# Fitting a nanobody to a DUF4238 protein from Paracoccus

An arginine sits on a helix of the target, a DUF4238 domain-containing protein from Paracoccus, with more arginines, a leucine and a methionine nearby. Its side chain offers a binder both a charged tip and a stretch of hydrocarbon.

The target, possibly one domain of the full protein: MANRSHYLPRASVISKLSVMDQALILDAHRRRLEEEAGRYVLKTCVGRREVLRSVRDRMRRLTKTANELGFWLDSEKEAT

The starting nanobody (VHH): EVQLVESGGGLVQAGGSLRLSCVASGIDIQYDNMAWYRQPPGNERDWVATIIFSIIRYADSVKGRFTVSRDNAKNTLYLQMNSLEPEDTATYYCWDLIEDIWGQGTLVTVSS

In silico complex, binder last:
């Protein structure tokens, strides 16, 4: 697969690292996805929706991987 | 089918507060890119605020007075509007940037 959605290693690979290194890898990928999406907040351009859809899909997968490892990446954005 | 339904609009005195809600169905808002727009009477829709994951951006005219939040369990986006001014009078819409879907709108009238 040549698409960018598979940059993050699988949970089984990440779990072999120290807890600190696991958190650093997950946070780095989260920040990159947020930065990528943030470039399109006010932009109207060709392909904007495709990029945002791709980022949505990758963030969903990242969140699943983080949850499998026992982390919560976006708890501050959830309101009860 | 994706639907967005705004509510919480009404008549309020200048300096007052209102909280608008946008209930979503057919999507999961925690992963989507959502925005608030408003349309003053007889004018075009103006951008108010956008939320993308942990990134929130506000139009300069509302910064410090309006706050966006969401409740993922209720699949609901909120707009808390404080220190309201007559120029805030408009129909407020939520928008899903990815699906390109708008709600029906909710009218906010701010009297002096």
């Amino acid at each position: 697969m040549a698409n960018r959605s598979h940059y993050l290693p699988r949970a089984s690979v990440i779990s072999k690292l120290s807890v600190m290194d696991q958190a650093l890898i997950l946070d780095a990928h989260r920040r990159r996805l947020e930065e990528e999406a943030g470039r399109y907040v006010l932009k109207t351009c060709v392909g904007r929706r495709e990029v945002l859809r791709s980022v949505r899909d990758r963030m969903r997968r990242l969140t699943k991987t983080a949850n499998e490892l026992g982390f919560w990446l976006d708890s501050e954005k959830e309101a009860t | 089918e994706v639907q967005l339904v705004e509510s919480g609009g009404g008549l309020v005195q200048a300096g007052g507060s209102l909280r608008l809600s946008c209930v979503a169905s057919g999507i999961d808002i925690q992963y989507d890119n959502m925005a608030w727009y408003r349309q003053p009477p007889g004018n075009e829709r103006d951008w108010v605020a956008t939320i993308i994951f942990s990134i929130i951006r506000y139009a300069d005219s509302v910064k410090g007075r309006f706050t966006v939040s969401r409740d993922n369990a209720k699949n609901t986006l909120y707009l808390q509007m404080n220190s309201l001014e007559p120029e805030d009078t408009a129909t407020y819409y939520c928008w899903d940037l990815i699906e390109d879907i708008w709600g029906q709108g909710t009218l906010v009238t701010v009297s002096s």

That arginine is the target's R56. Numbering runs sequentially along each chain, without an antibody numbering scheme. All structures and binding effects here are computed, and only experiments could confirm them.

Each step makes one or more swaps in the template, the best nanobody so far, and is compared with it. The starting design has no reliably modelled position on the target.

## CDR1 and the helix around R56

Step 1 makes N33->L/I98->L, in CDR1 and CDR3, and the design ranks worse. The model places neither version with confidence, so contacts cannot explain the difference. The starting design remains the template.

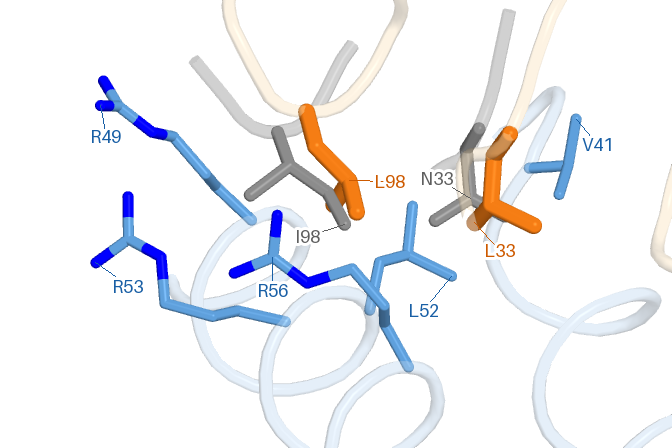
N33->L/I98->L near target V41, R49, L52, R53 and R56, with old side chains in gray, new ones in orange and target residues in blue. Only one of the repeated predictions is pictured each time, with dashes for its possible hydrogen bonds; the text follows the consensus of the predictions, so the two can differ.

With Y31->F in step 2, predicted affinity increases sharply. The tyrosine design had no settled placement, whereas F31 lies against the target's R56, M59, R60 and T63. Methionine and the hydrocarbon stems of arginines make a good bed for an aromatic ring. Only a hydroxyl has been removed, which suggests that this patch accommodates the polar group poorly. F31 joins the template.

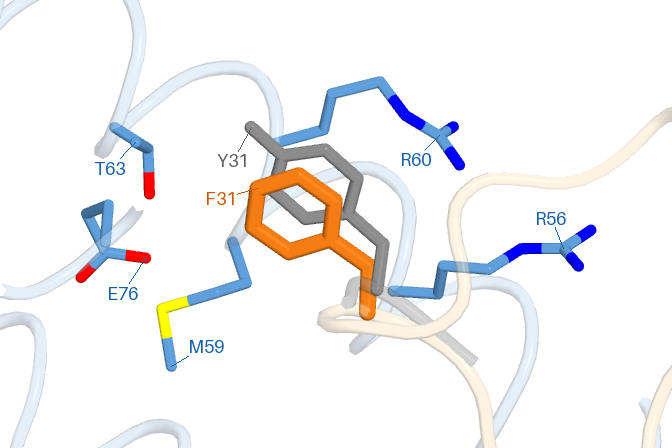
Y31->F with target R56, M59, R60, T63 and E76.

Step 3 tries F31->T/D32->N, and computed binding goes far down. Threonine is too small to cover the ring's patch, and neutral asparagine cannot reproduce the salt bridge from the binder's D32 to target R56. Either loss could be why the model no longer finds a dependable complex. Both swaps are dropped.

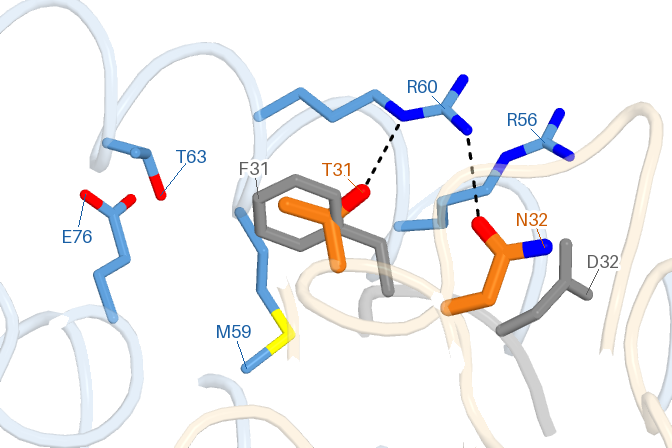
F31->T/D32->N with target R56, M59, R60, T63 and E76.

## CDR2 and CDR3 along the helices

The modelled interaction gets weaker with F53->I/I55->Q/E99->Q in step 4. In CDR2, F53 spans target E34, A37, V55 and M59. Isoleucine keeps E34 and M59 but trades the small nonpolar pair for target R30 and L33. Position 55 stays peripheral, and in CDR3, Q99 only grazes R56, where glutamate formed a salt bridge.

The nanobody also shifts, gaining hydrogen bonds to target E34 and G38 while its L97 loses contact with R48 and R49. The missing ring and charge are both plausible costs, and the template is unchanged.

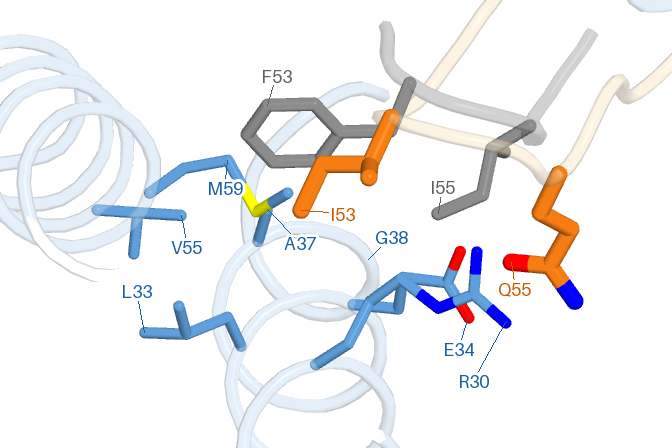
F53->I/I55->Q with target R30, L33, E34, A37, G38, V55 and M59.

Step 5, I98->S, is computed to be strongly unfavorable. I98 in CDR3 nestles against target L52, R53 and R56, while its backbone hydrogen-bonds to R49 and R53. With serine, no convincing arrangement remains. Serine has the same backbone groups, so the likely loss is the branched nonpolar side chain that holds them in place. I98 stays.

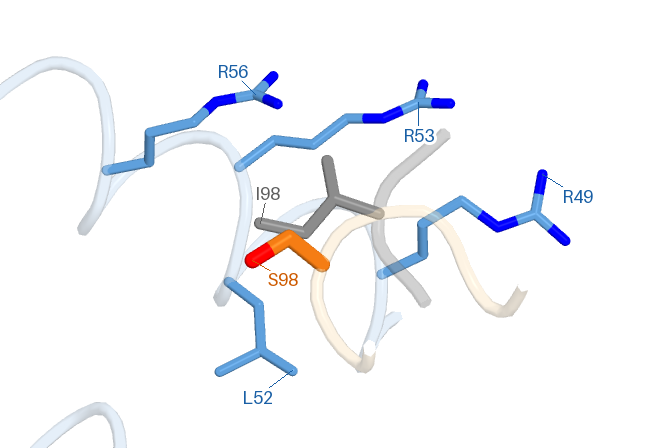
I98->S with target R49, L52, R53 and R56.

Computed binding goes up in step 6, with Q30->R/I56->T/L97->G. The binder's new R30 just reaches the acidic target residue E76, where glutamine had no steady partner. Position 56 has no lasting contact before or after. G97 only skims target R48 and R49, giving up leucine's packing and backbone hydrogen bond, and the binder's D100 eases away from R49.

Elsewhere, the binder's N33 gains a hydrogen bond to target R48, N72 gains one to the backbone of target S75, and I55 settles against A37. Glycine may give the loop room to adjust, but no swap can be credited alone. All three enter the template.

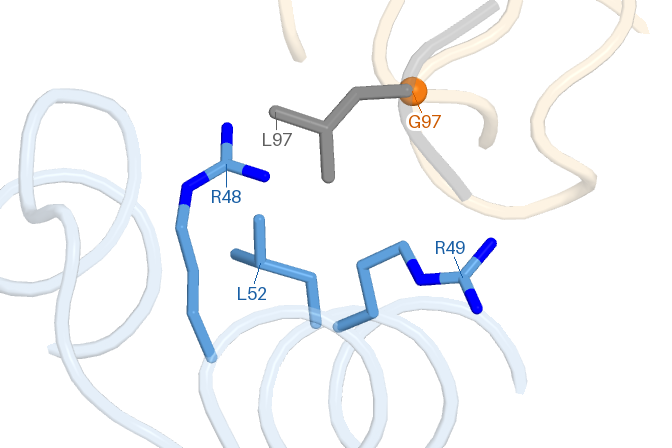
L97->G with target R48, R49 and L52.

## The ring at position 31 and the surrounding loops

Step 7 brings F31->L/G97->R/D100->F, and the design ranks far worse. The model can no longer place it reliably. Leucine removes the flat ring from the M59 patch, while the other swaps add a positive charge and remove a negative one beside target R48 and R49. Repulsion may therefore compound poorer packing. None is kept.

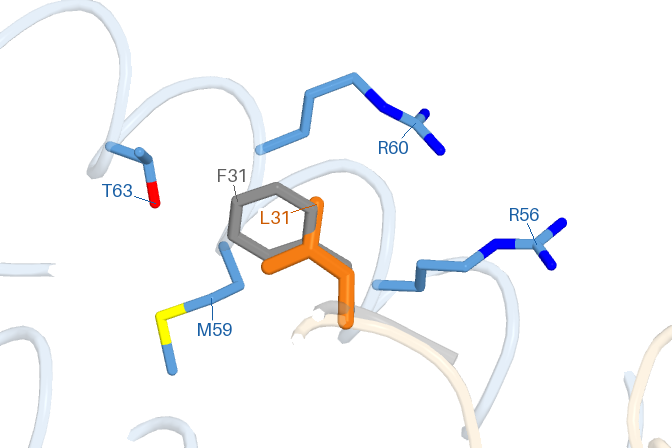
F31->L with target R56, M59, R60 and T63.

For R30->Y/F53->H in step 8, predicted affinity decreases. The binder's Y30 brushes target R30 and T63 instead of E76. H53 still meets E34 and M59 but loses A37 and V55, nonpolar partners that probably suit phenylalanine better than a smaller, polar ring.

The nanobody moves, bringing its N33 against target L52 and its W95 against K43 and R48. It also loses the N33 hydrogen bond and some CDR2 packing on target V41 and A37. The template stands.

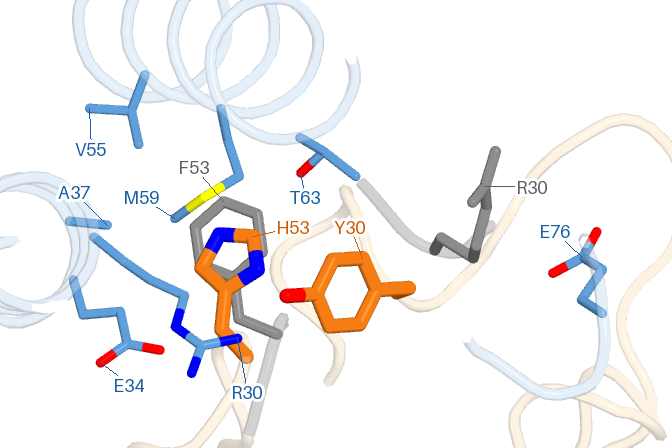
R30->Y/F53->H with target R30, E34, A37, V55, M59, T63 and E76.

Step 9 combines F31->L/N33->D/S54->N, and the modelled interaction gets much weaker. L31 retains target R56, M59 and R60 but falls short of T63. N54 hardly reaches E34, to which serine donated a hydrogen bond, and the shifted binder also loses contacts with A37 and S75.

D33 does turn a hydrogen bond with target R48 into a salt bridge, and it rests against L52. An attractive new charge pair is not enough to rescue this combination, which is set aside.

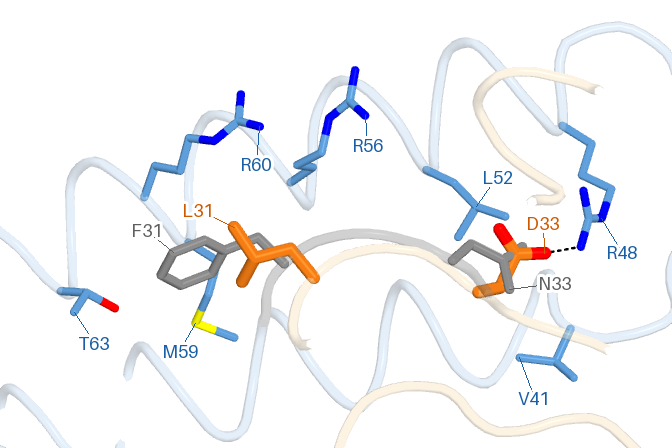
F31->L/N33->D with target V41, R48, L52, R56, M59, R60 and T63.

R30->Q/F31->Y/I98->F, in step 10, sends computed binding far down. No trustworthy complex emerges. Glutamine removes the charge near target E76, tyrosine restores the hydroxyl whose removal helped in step 2, and phenylalanine may be too bulky for isoleucine's place beside L52. Their shares cannot be separated, and all are discarded.

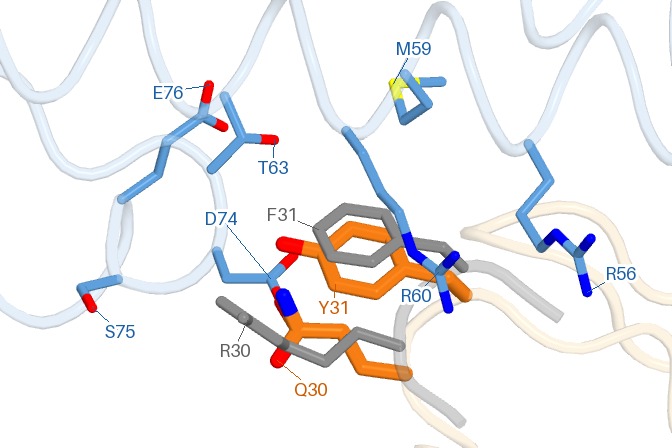
R30->Q/F31->Y with target R56, M59, R60, T63, D74, S75 and E76.

## The surface around L52

Step 11 repeats I98->S, now on the template containing G97, and predicted affinity again decreases steeply. Isoleucine was covering target L52, R53 and R56, with a backbone hydrogen bond to R53. The serine design has no dependable placement, so the need for nonpolar bulk seems to survive the change next door. I98 is retained.

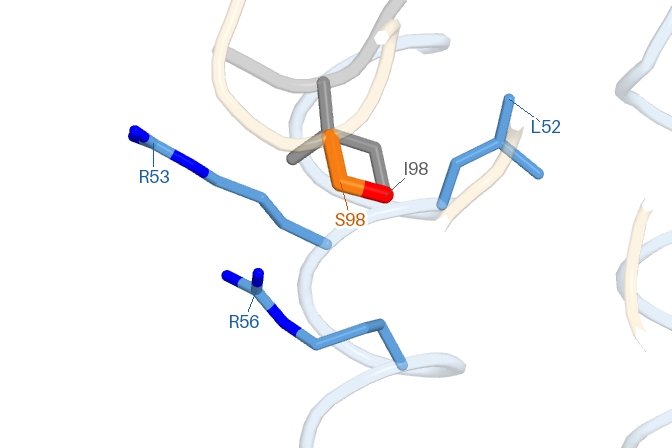
I98->S with target L52, R53 and R56.

In step 12, I55->L/I98->M/D100->G is computed to be highly unfavorable. The template's I55 lies against target E34 and A37, I98 covers the L52 patch, and D100 lightly touches R49. After the swaps, the model cannot settle on a complex. Leucine and methionine are both hydrophobic, so shape may matter as well as greasiness, although the lost acid and added flexibility at position 100 could also contribute. The template does not change.

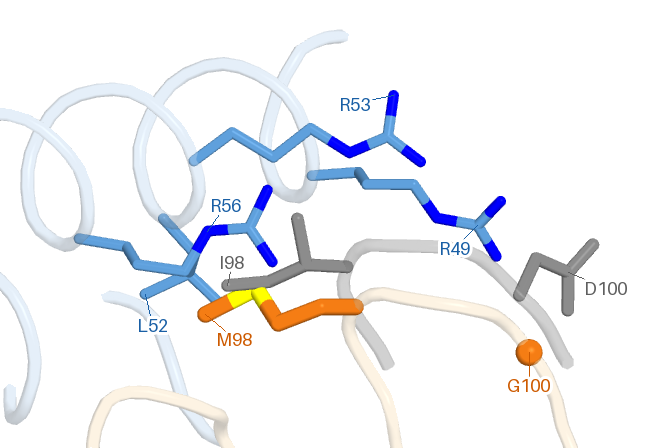
I98->M/D100->G with target R49, L52, R53 and R56.

Step 13 makes N33->L/W95->Q, and the modelled interaction gets stronger. The binder's L33 exchanges asparagine's hydrogen bond with target R48 for nonpolar contact with L52. In CDR3, W95 only grazed R48, and Q95 has no regular partner. Some CDR2 packing against target A37, V41 and L42 is lost.

Pairing leucine with leucine plausibly helps, but removing the bulky tryptophan may matter too. N33->L also appeared in the discarded step 1, with a different companion swap and template, which shows how little a combined result says about one residue. L33 and Q95 are carried forward.

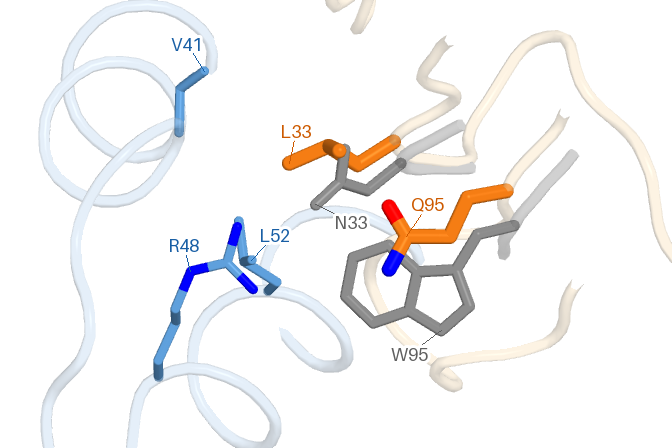
N33->L/W95->Q with target V41, R48 and L52.

With S54->T/I98->S in step 14, the design ranks much worse. T54 hydrogen-bonds to target R30 as well as E34, but S98 keeps only L52, losing R53, R56 and the backbone bond to R49. As the nanobody shifts, its R30 gains a salt bridge with target D74, and F31 and D32 press against R56. Meanwhile F53 leaves A37, and G97 loses a backbone bond to R48.

Given steps 5 and 11, serine is the likely liability, and the extra polar contacts do not make up for it. Neither swap is adopted.

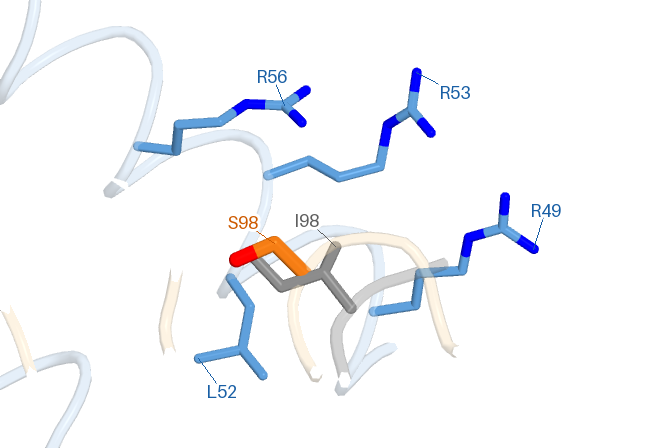
I98->S with target R49, L52, R53 and R56.

Computed binding falls a long way with I55->E/G97->L/I98->S in step 15. E55 puts a negative charge beside target E34, where isoleucine simply packed. L97 reaches target V41 and L52 but lacks glycine's backbone bond to R48, and the binder's L33 and F53 lose L52 and A37, respectively.

S98 stays against R53 and R56 and forms hydrogen bonds with R53 and the L52 backbone, yet no longer packs against L52. Charge repulsion and lost packing probably both count. The template is kept.

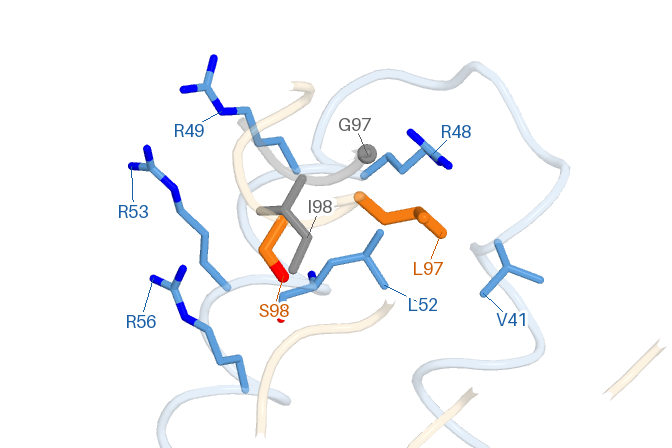
G97->L/I98->S with target V41, R48, R49, L52, R53 and R56.

## The patches on either side of M59

Step 16 introduces F53->W/S54->D/I98->Y, and predicted affinity decreases greatly. The complex becomes too uncertain to read new contacts from. Larger rings may crowd both the site of F53, between target A37, V55 and M59, and that of I98, beside L52. Aspartate also replaces the hydrogen-bond donor to target E34 with a like charge. These swaps are left behind.

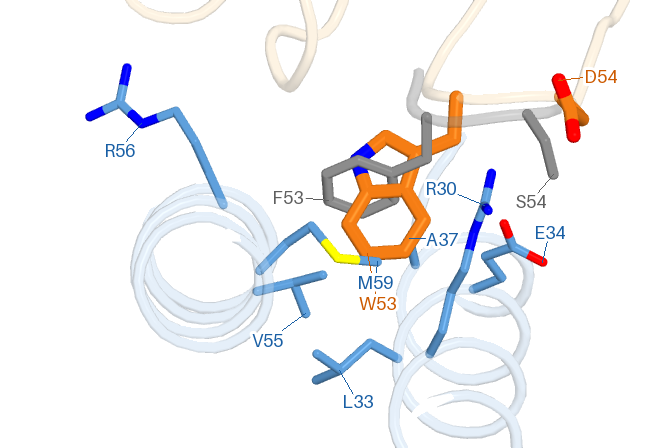
F53->W/S54->D with target R30, L33, E34, A37, V55, R56 and M59.

F31->Y/L33->N/I98->V, in step 17, makes the modelled interaction far weaker. Y31 touches target M59, R60 and T63, as phenylalanine does, and adds R56, so contacts alone reveal no penalty for its hydroxyl. N33 only skims target V41, R48 and L52.

The shorter V98 keeps R53 and bonds to it through its backbone, but loses L52, R56 and the bond to R49. The binder's R57 regains target L42, while G97 loses its bond to R48 and E99 its salt bridge with R53. Uncovering L52 from two sides is a plausible cost, and the swaps are rejected.

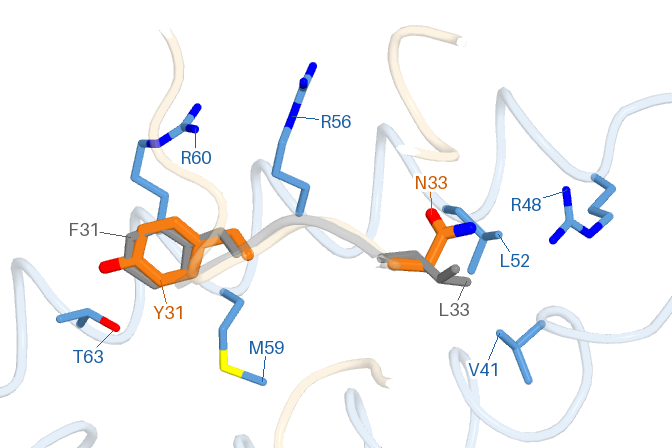
F31->Y/L33->N with target V41, R48, L52, R56, M59, R60 and T63.

## What the target wants from a binder

The best design is the template from step 13, carrying Q30->R/Y31->F/N33->L/I56->T/W95->Q/L97->G. It ranks far better than the start and has a confidently predicted interface.

Its sequence: EVQLVESGGGLVQAGGSLRLSCVASGIDIRFDLMAWYRQPPGNERDWVATIIFSITRYADSVKGRFTVSRDNAKNTLYLQMNSLEPEDTATYYCQDGIEDIWGQGTLVTVSS

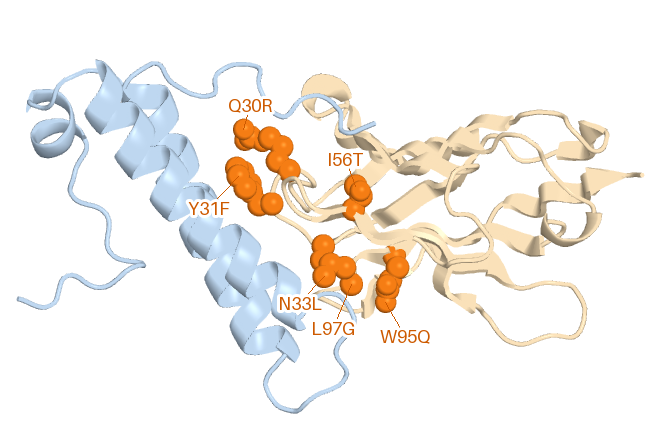
The final complex, with the target in pale blue, the binder in pale orange and side chains that differ from the start as orange spheres.

The predictions favor well-fitted nonpolar side chains at the center. The clearest cases, each tested by a single swap, are phenylalanine at binder position 31, against target M59, R60 and T63, and isoleucine at 98, against L52, R53 and R56. With less direct evidence, they favor phenylalanine at 53 for the A37, V55 and M59 patch, and leucine at 33 for L52. The binder's W47 and T50 add packing against target L42 and V41, though neither was varied.

Around this core, the modelled interface matches charges and hydrogen bonds. The binder's D32 pairs with target R56, E99 with R53 and R56, and R30 with E76. A small hydroxyl at 54 serves target E34, with I55 alongside, and the backbones of G97 and I98 engage R48 and R49.

The predictions argue most clearly against tyrosine at 31 and serine at 98. From combined swaps, they also caution against other sizes or shapes at 31, 53 and 98, neutralizing D32 or E99, placing acids beside target E34, and adding positive charge near R48 and R49.